Side-chain edits to a minibinder against YhbY

Target, the ribosome assembly RNA-binding protein YhbY from Bacillota: MLTGKQKKYLRGLATKMAPVLQVGKSGISDNVIKQLEETLIARELLKVRVLPNCPVEVSDVASILSERTQSEIVQVIGRNVVFYRRKMEVGDQKSDA

Starting binder: SKMKRLLKLFKKIINKLKEKGYTNEAEQYEETLEIFEGSIEEELSELVMQYIEDIFLDYPEVVDEEDRKEYYRIKALKQ

Predicted starting complex, target first:
């Protein structure tokens, strides 16, 4: 549920980040999905690099991983993909009234 | 300065991406370039070098030998 303004802000932050995870010749595996999920638990914004030898198109990697981890795609830049998923923190649970 | 020369080369490489038909990719790199041009900070030169090296790897057919030589010449500069 990110607005365009929120995505632009996050792209600015992501410009200064290095990838934390790579997708290579094996494509999208259960291990890749598990690693991405674990990283999203640790931090809300992260960058994934899709190596040139990956058999899956970068745009497909982005959409599949976004769907499987329920994260937002902030940016696709070259063969790098930036994902965002909001942590469930105290204070995000607004009262029902 | 090293950062200004890196940004000039980055812009040249982005234009070559456009010439080769990588228009959507070039638009994303242009947004990135604008961020660095908006606040030219020499300590951020490593980040710009990472973007250039990514393009060298991802689009080897776009970047000629002269661009690669210029890059490594710039990389060797003391700030």
């Amino acid at each position: 549920m990110l607005t365009g303004k929120q995505k632009k802000y996050l792209r600015g932050l992501a410009t200064k980040m290095a990838p934390v995870l790579q997708v290579g010749k094996s494509g999208i595996s259960d291990n890749v999905i598990k690693q991405l999920e674990e990283t999203l638990i640790a931090r809300e914004l992260l960058k994934v690099r899709v190596l040139p030898n990956c058999p899956v198109e970068v745009s497909d990697v982005a959409s599949i991983l976004s769907e499987r981890t329920q994260s937002e795609i902030v940016q696709v830049i070259g063969r790098n993909v930036v994902f965002y998923r909001r942590k469930m923190e105290v204070g995000d649970q607004k009262s029902d009234a | 300065s090293k950062m200004k020369r890196l940004l000039k080369l980055f812009k040249k490489i982005i234009n070559k991406l456009k010439e080769k038909g990588y228009t959507n990719e070039a638009e994303q790199y242009e947004e990135t370039l604008e961020i660095f041009e908006g606040s030219i900070e020499e300590e951020l030169s490593e980040l710009v070098m990472q973007y250039i090296e990514d393009i060298f790897l991802d689009y080897p057919e776009v970047v000629d030998e002269e661009d690669r030589k210029e890059y490594y010449r710039i990389k060797a500069l003391k700030q």

Every structure and every effect on binding described here came from computation, not from experiment.

1. Variant p.Phe36Gln, p.Tyr51Ile and p.Asp58Phe on the binder; predicted affinity fell sharply relative to the starting design, which remained the current lead. No reliable complex emerged. Binder Phe36, in helix 2, had rested against target Thr15. In helix 3, Tyr51 had hydrogen-bonded to the target's Thr15 backbone and Lys47, while Asp58 had formed a salt bridge with its Arg49. The replacements could not reproduce these polar bonds, but the loss could not be assigned to one edit.

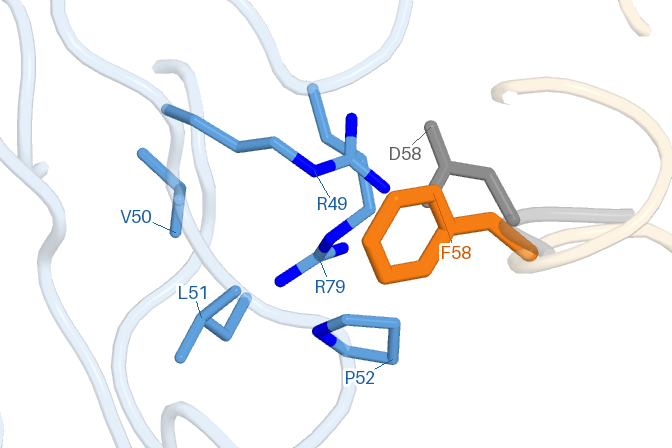
Edit p.Asp58Phe, overlaid on the earlier pose near target Arg49, Pro52 and Arg79, with the old side chain gray, the new one orange and target residues blue. Dashes in these pictures mark polar contacts in a single prediction; the text follows the consensus of the predictions, so the two can differ.

2. Entry p.Glu31Ala and p.Leu57Arg, binder against the target: a large predicted regression from the current lead. The binder could not be placed with any certainty. Alanine removed the helix 2 salt bridge to target Arg11. In helix 3, arginine replaced a leucine that had leaned on target Pro52, bringing positive charge to an arginine-rich surface. Either change could have been costly.

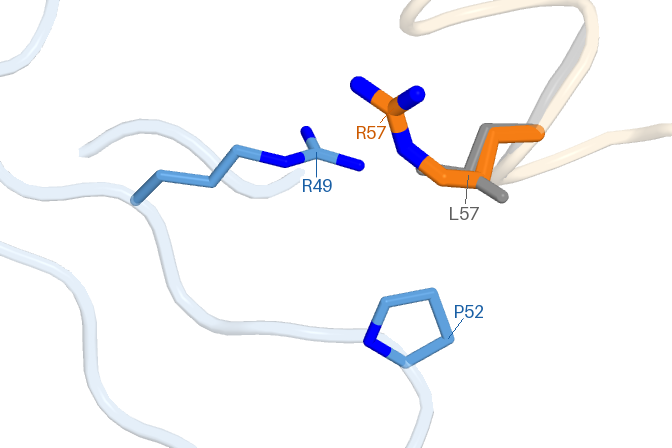
Edit p.Leu57Arg with target Arg49 and Pro52.

3. Incorporating p.Leu44Asn and p.Leu47Gln was predicted to boost affinity, and the variant became the current lead. Both helix 3 positions stayed against target Lys16, and Gln47 added a hydrogen bond to its backbone. Elsewhere, binder Tyr29 bonded to the target's Gly78 backbone, Phe36 reached its Lys16 and Gln50 met its Arg49. Binder Gln28, Asp54 and Asp58 lost polar links to target Gln75, Asn80 and Arg49, respectively. With such broad rearrangement, no single contact explained the gain.

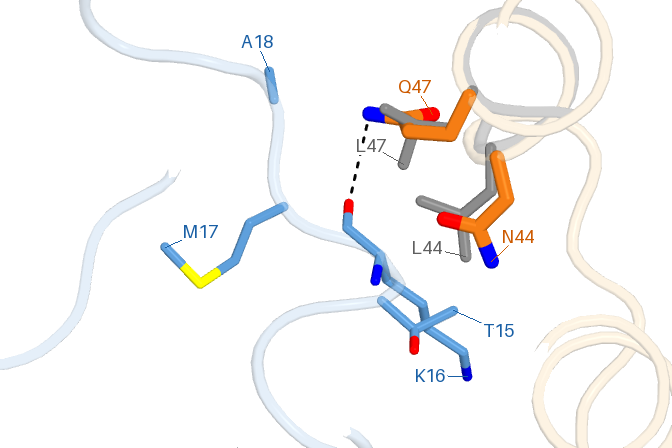
Edits p.Leu47Gln and p.Leu44Asn near target Thr15 and Lys16, with the old binder overlaid on the new pose.

4. Variant p.Tyr29Phe and p.Phe36Glu on the binder; predicted affinity decreased relative to the current lead. In helix 2, Phe29 still lay against target Ile77 but, lacking a hydroxyl, no longer bonded to the Gly78 backbone. Glu36 gave up the ring's contacts with target Thr15 and Lys16, and binder Thr32, Asn44 and Gln47 also lost interactions there. This patch seemed to suit a nonpolar surface better than an acid, despite the lysine.

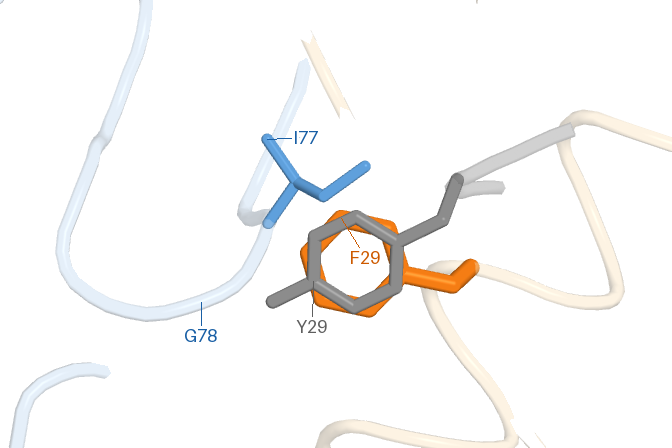
Edit p.Tyr29Phe with target Ile77 and Gly78.

5. Entry p.Glu31Leu and p.Asn44Val, binder against the target: a predicted regression from the current lead. Leu31 only grazed target Arg11, where glutamate had made a salt bridge, whereas Val44 kept the contact with target Lys16. Binder Gln28 regained its hydrogen bond to target Gln75, but this did not compensate. The missing charge pair was the likelier cause.

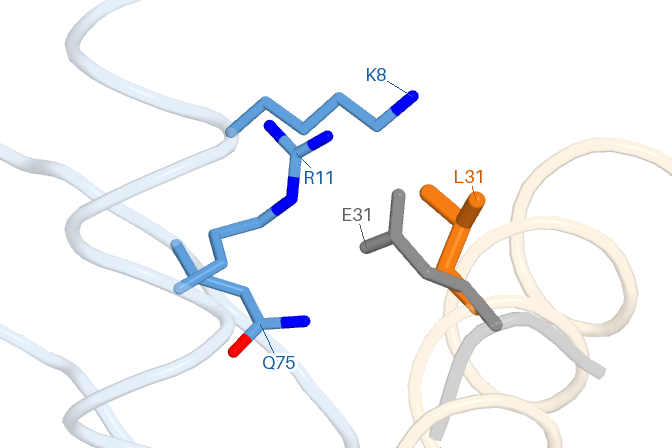
Edit p.Glu31Leu with target Lys8, Arg11 and Gln75.

6. Incorporating p.Ser45Thr, p.Leu57Glu and p.Asp58Met was predicted to raise affinity, and all three edits passed into the current lead. The salt bridge to target Arg79 moved along helix 3, from Asp58 to Glu57, which replaced a leucine lying against target Pro52 and Arg79. Met58 settled against target Gly78, while position 45 made no lasting contact before or after. The arrangement plausibly preserved charge pairing while covering the glycine with a flexible, nonpolar side chain.

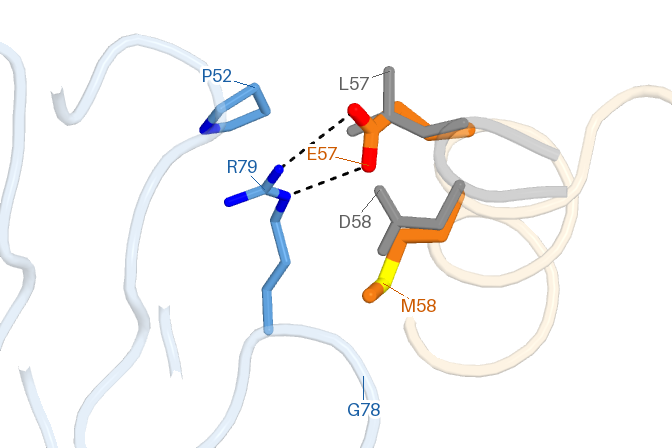
Edits p.Leu57Glu and p.Asp58Met with target Pro52, Gly78 and Arg79.

7. Variant p.Ser39Pro and p.Lys69Glu on the binder; predicted affinity roughly matched the current lead, which was retained. Ser39, in a loop, had only brushed target Lys16, and proline made no stable contact. Position 69, in helix 4, did not engage the target with either charge. Both sites appeared peripheral to recognition.

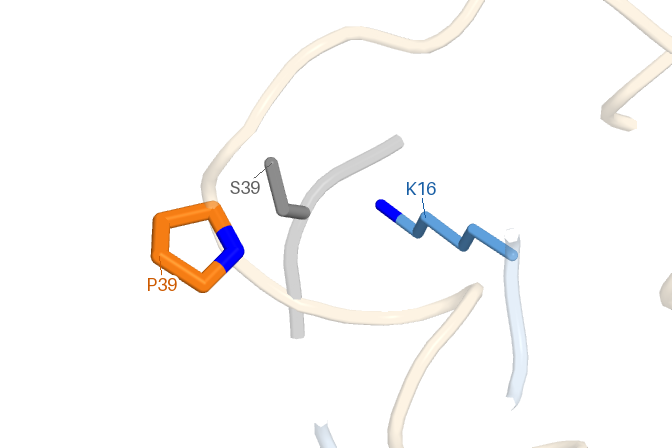
Edit p.Ser39Pro with target Lys16.

8. Entry p.Tyr29Gln and p.Gln47Leu, binder against the target: a predicted improvement, adopted as the current lead. Gln29 remained against target Ile77 and the restored Leu47 against target Lys16, but the backbone hydrogen bonds from both positions disappeared, as did one from binder Gln28 to target Val76. Binder Glu25 took over the bond to target Gly78, while Glu57 gained contact with target Pro52 and Met58 with target Arg79. Removing the ring may have made room for Glu25. The Gln47 hydrogen bond was evidently dispensable in this setting.

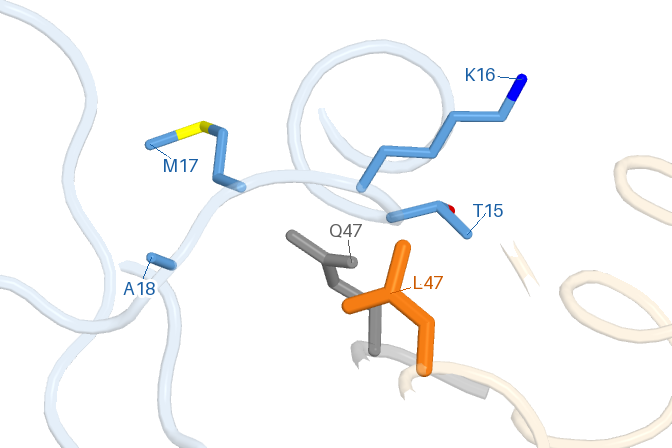
Edit p.Gln47Leu with target Thr15, Lys16, Met17 and Ala18.

9. Incorporating p.Gln28Val and p.Tyr51Leu was predicted to reduce affinity relative to the current lead. Both new side chains still touched target Ile77, as did binder Thr32, although Glu57 left target Pro52. Valine could not replace the hydrogen bond to target Gln75, nor leucine those to the target's Thr15 backbone and Lys47. Nonpolar contact alone seemed insufficient around this target strand.

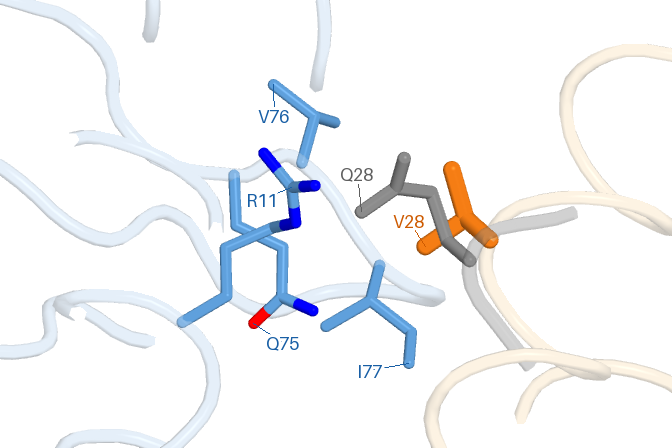
Edit p.Gln28Val with target Arg11, Gln75, Val76 and Ile77.

10. Variant p.Glu41Arg and p.Glu57Asp on the binder; predicted affinity was about level with the current lead, and neither edit was kept. Loop residue Glu41 had only skimmed target Lys16, and arginine found no regular partner. Asp57 lost contact with target Pro52 but preserved the salt bridge to target Arg79, suggesting that charge mattered more than length here.

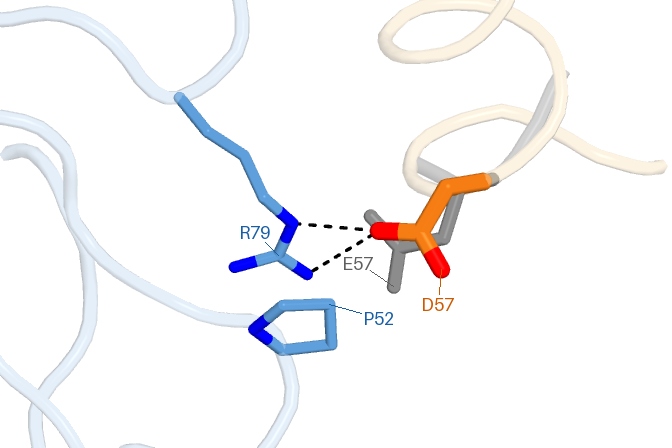
Edit p.Glu57Asp with target Pro52 and Arg79.

11. Entry p.Glu31Asp and p.Gln50Glu, binder against the target: no appreciable predicted change, so the current lead stood. Asp31 lay less closely against target Arg11 but formed salt bridges with both it and Lys8. Glu50 rested on target Arg49, as glutamine had, without forming a salt bridge. Either acid apparently served at position 31, and the extra pairing brought no net benefit.

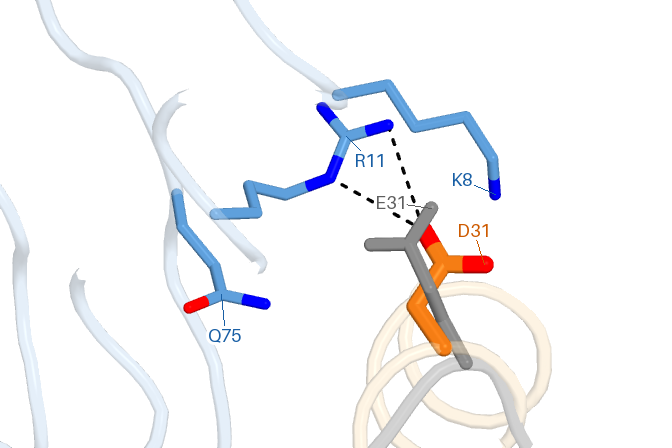
Edit p.Glu31Asp with target Lys8, Arg11 and Gln75.

12. Incorporating p.Gln29Gly, p.Phe36Gly and p.Glu57Ile was predicted to reduce affinity severely relative to the current lead. Modelling gave no dependable binding arrangement. The glycines removed side chains that had covered target Ile77, Thr15 and Lys16, and may also have destabilized helix 2. Isoleucine removed the charge paired with target Arg79. These effects could not be separated.

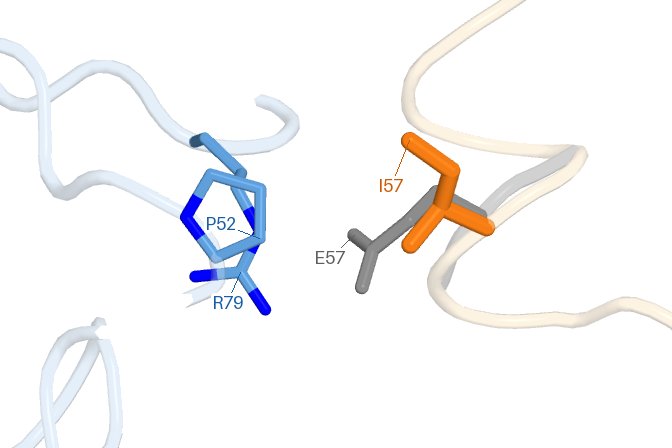
Edit p.Glu57Ile, overlaid on the earlier pose beside target Pro52 and Arg79.

13. Variant p.Gln50Asn, p.Asp54Ser and p.Glu57Arg on the binder; predicted affinity dropped far below the current lead. The binder's placement was left unresolved. Gln50 had rested on target Arg49, and Asp54 had formed a salt bridge with that arginine while hydrogen-bonding to the target's Arg79 backbone. Removing this acid and reversing the charge at position 57 probably left helix 3 poorly matched to both arginines.

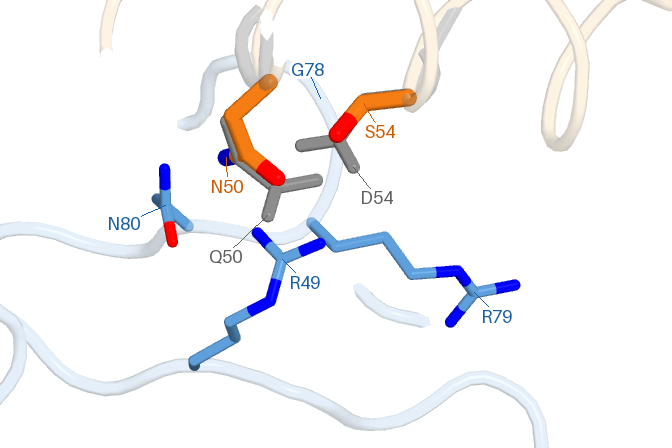
Edits p.Asp54Ser and p.Gln50Asn, overlaid on the earlier pose near target Arg49, Gly78, Arg79 and Asn80.

14. Entry p.Tyr51Phe and p.Met58Gln, binder against the target: a large predicted regression from the current lead. Phe51 kept contact with target Ile77 but lost the hydrogen bonds to target Thr15 and Lys47. Gln58 bonded to the target's Gly78 backbone but left its Arg79. Binder Glu25 lost its own bond to that glycine, and Gln28 disengaged from target Gln75 and Ile77. As with the isoleucine and leucine variants, the result pointed to the Tyr51 hydroxyl without isolating it.

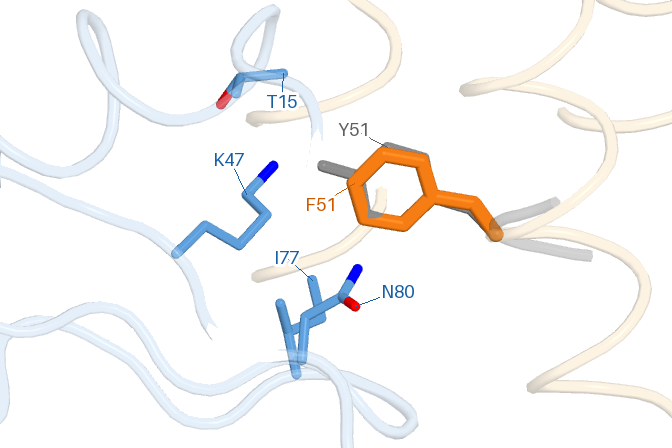
Edit p.Tyr51Phe with target Thr15, Lys47, Ile77 and Asn80.

15. Incorporating p.Glu25Pro and p.Ile35Leu was predicted to leave affinity far below the current lead. Leu35 touched target Gly12 and Thr15, as isoleucine had. Pro25 lost the bond to the target's Gly78 backbone and may have distorted helix 2. Binder Gln28 lost its bond to target Gln75, while Gln50 gained one to target Asn80. Proline was the more obvious suspect, although a poorer fit of leucine could not be excluded.

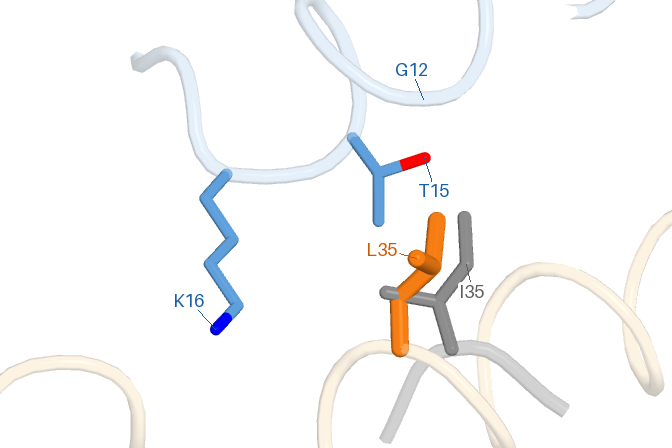
Edit p.Ile35Leu with target Gly12, Thr15 and Lys16.

16. Variant p.Gln28Asn, p.Asp54Phe and p.Glu57Tyr on the binder; predicted affinity decreased steeply relative to the current lead. No trustworthy complex was obtained. Aromatic rings replaced the acids paired with target Arg49 and Arg79, presumably removing charge complementarity and crowding the site. The shorter Asn28 may also have fallen short of target Gln75.

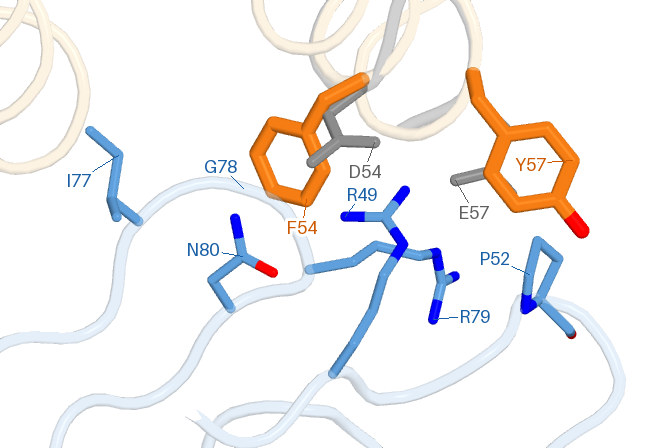
Edits p.Asp54Phe and p.Glu57Tyr, overlaid on the earlier pose near target Arg49, Pro52, Gly78 and Arg79.

17. Entry p.Phe36Leu and p.Glu57Tyr, binder against the target: a major predicted regression from the current lead. Leu36 still met target Thr15 and Lys16, and binder Gln50 gained hydrogen bonds to target Arg49 and Asn80. Tyr57 lay against target Pro52 and Arg79 but could not form the salt bridge. That loss and the smaller surface of leucine may both have contributed, although the contacts did not fully explain so large a fall.

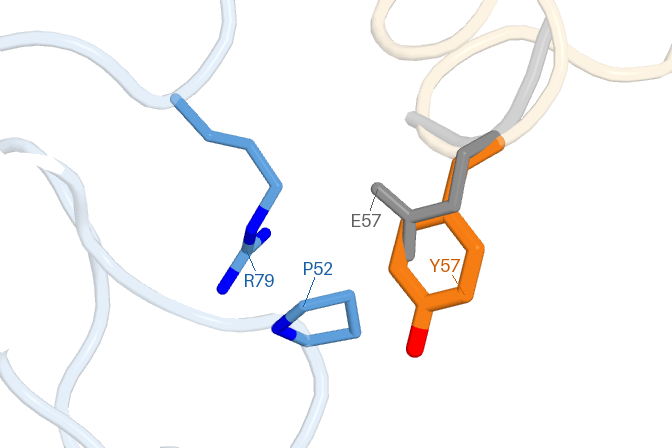
Edit p.Glu57Tyr with target Pro52 and Arg79.

18. Incorporating p.Gln29Tyr and p.Thr32Val was predicted to lower affinity relative to the current lead. Val32 rested on target Thr15, which threonine had only grazed. Tyr29 recovered its bond to the target's Gly78 backbone, while binder Glu25 lost its own. Binder Gln28 switched from target Gln75 to the Val76 backbone, and Glu57 left target Pro52. This partly reversed the rearrangement in variant 8, suggesting that Tyr29 and Glu25 competed for the same site.

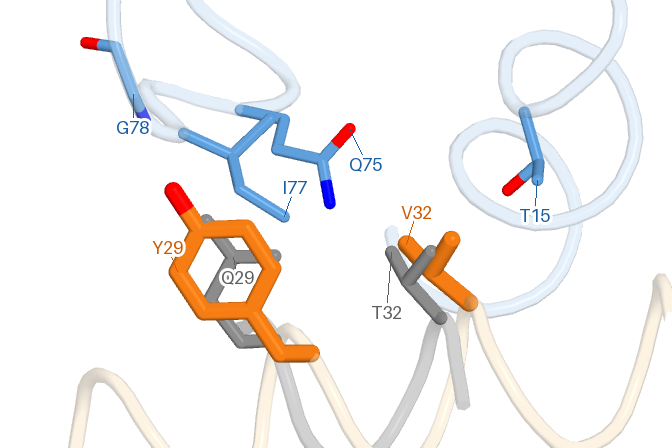
Edits p.Gln29Tyr and p.Thr32Val with target Thr15, Gln75, Ile77 and Gly78.

19. Variant p.Gln29Gly and p.Asp54Gln on the binder; predicted affinity was greatly decreased relative to the current lead. The binding orientation could not be established. Glycine removed the side chain touching target Ile77, and neutral Gln54 could not form a salt bridge with target Arg49. All three Asp54 replacements had thus accompanied an unresolved complex, though always alongside other edits.

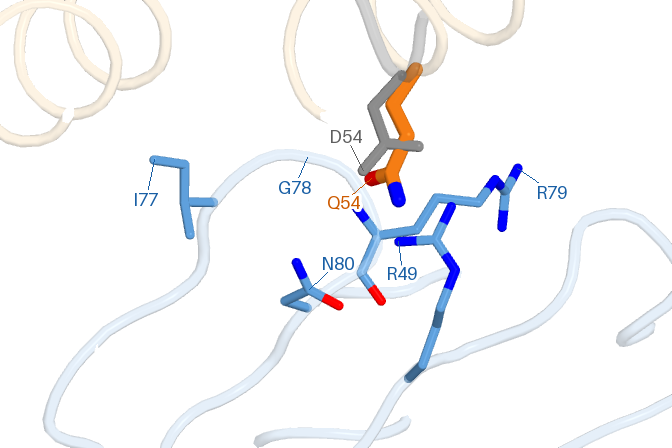
Edit p.Asp54Gln, overlaid on the earlier pose near target Arg49, Gly78, Arg79 and Asn80.

The best design overall was variant 8, with a confidently modelled interface and far better predicted binding than the start. It carried p.Tyr29Gln, p.Leu44Asn, p.Ser45Thr, p.Leu57Glu and p.Asp58Met, position 47 having returned to leucine.

Final binder: SKMKRLLKLFKKIINKLKEKGYTNEAEQQEETLEIFEGSIEEENTELVMQYIEDIFEMYPEVVDEEDRKEYYRIKALKQ

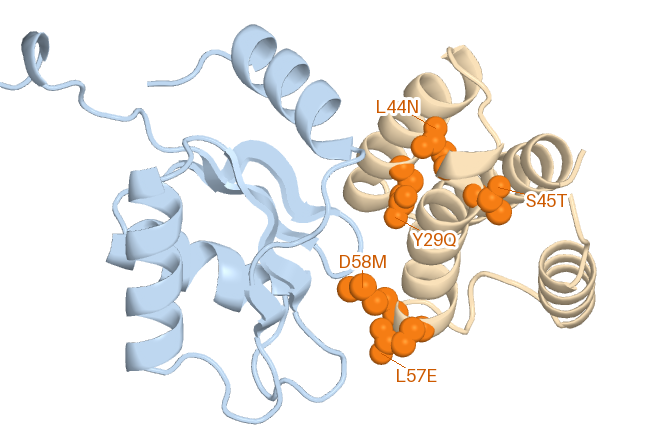
The final complex, with the target pale blue, the binder pale orange and side chains differing from the start shown as orange spheres.

Because edits were always combined, preferences at single positions remained inferences. The predictions favored a binder presenting acids from helices 2 and 3 to the target's arginines: Asp54 to Arg49, glutamate or aspartate at position 57 to Arg79, and either acid at position 31 to Arg11. They also favored hydrogen bonds from binder Tyr51 to the target's Thr15 backbone and Lys47, from Gln28 to its Gln75, and from Glu25 to its Gly78 backbone. Nonpolar binder residues completed the fit, with Ile35, Phe36 and Leu47 over the target's Gly12, Thr15 and Lys16, and Met58 over its Gly78 and Arg79. Glutamine at binder position 29 appeared to suit target Ile77 while leaving room for Glu25.

The predictions disfavored neutralizing or reversing the key acids, removing the Tyr51 hydroxyl, replacing Phe36, and placing glycine or proline at contact positions in helix 2. The changes tried at binder positions 39, 41 and 69 made little difference, and added contacts were no guarantee of better predicted binding when established ones were lost.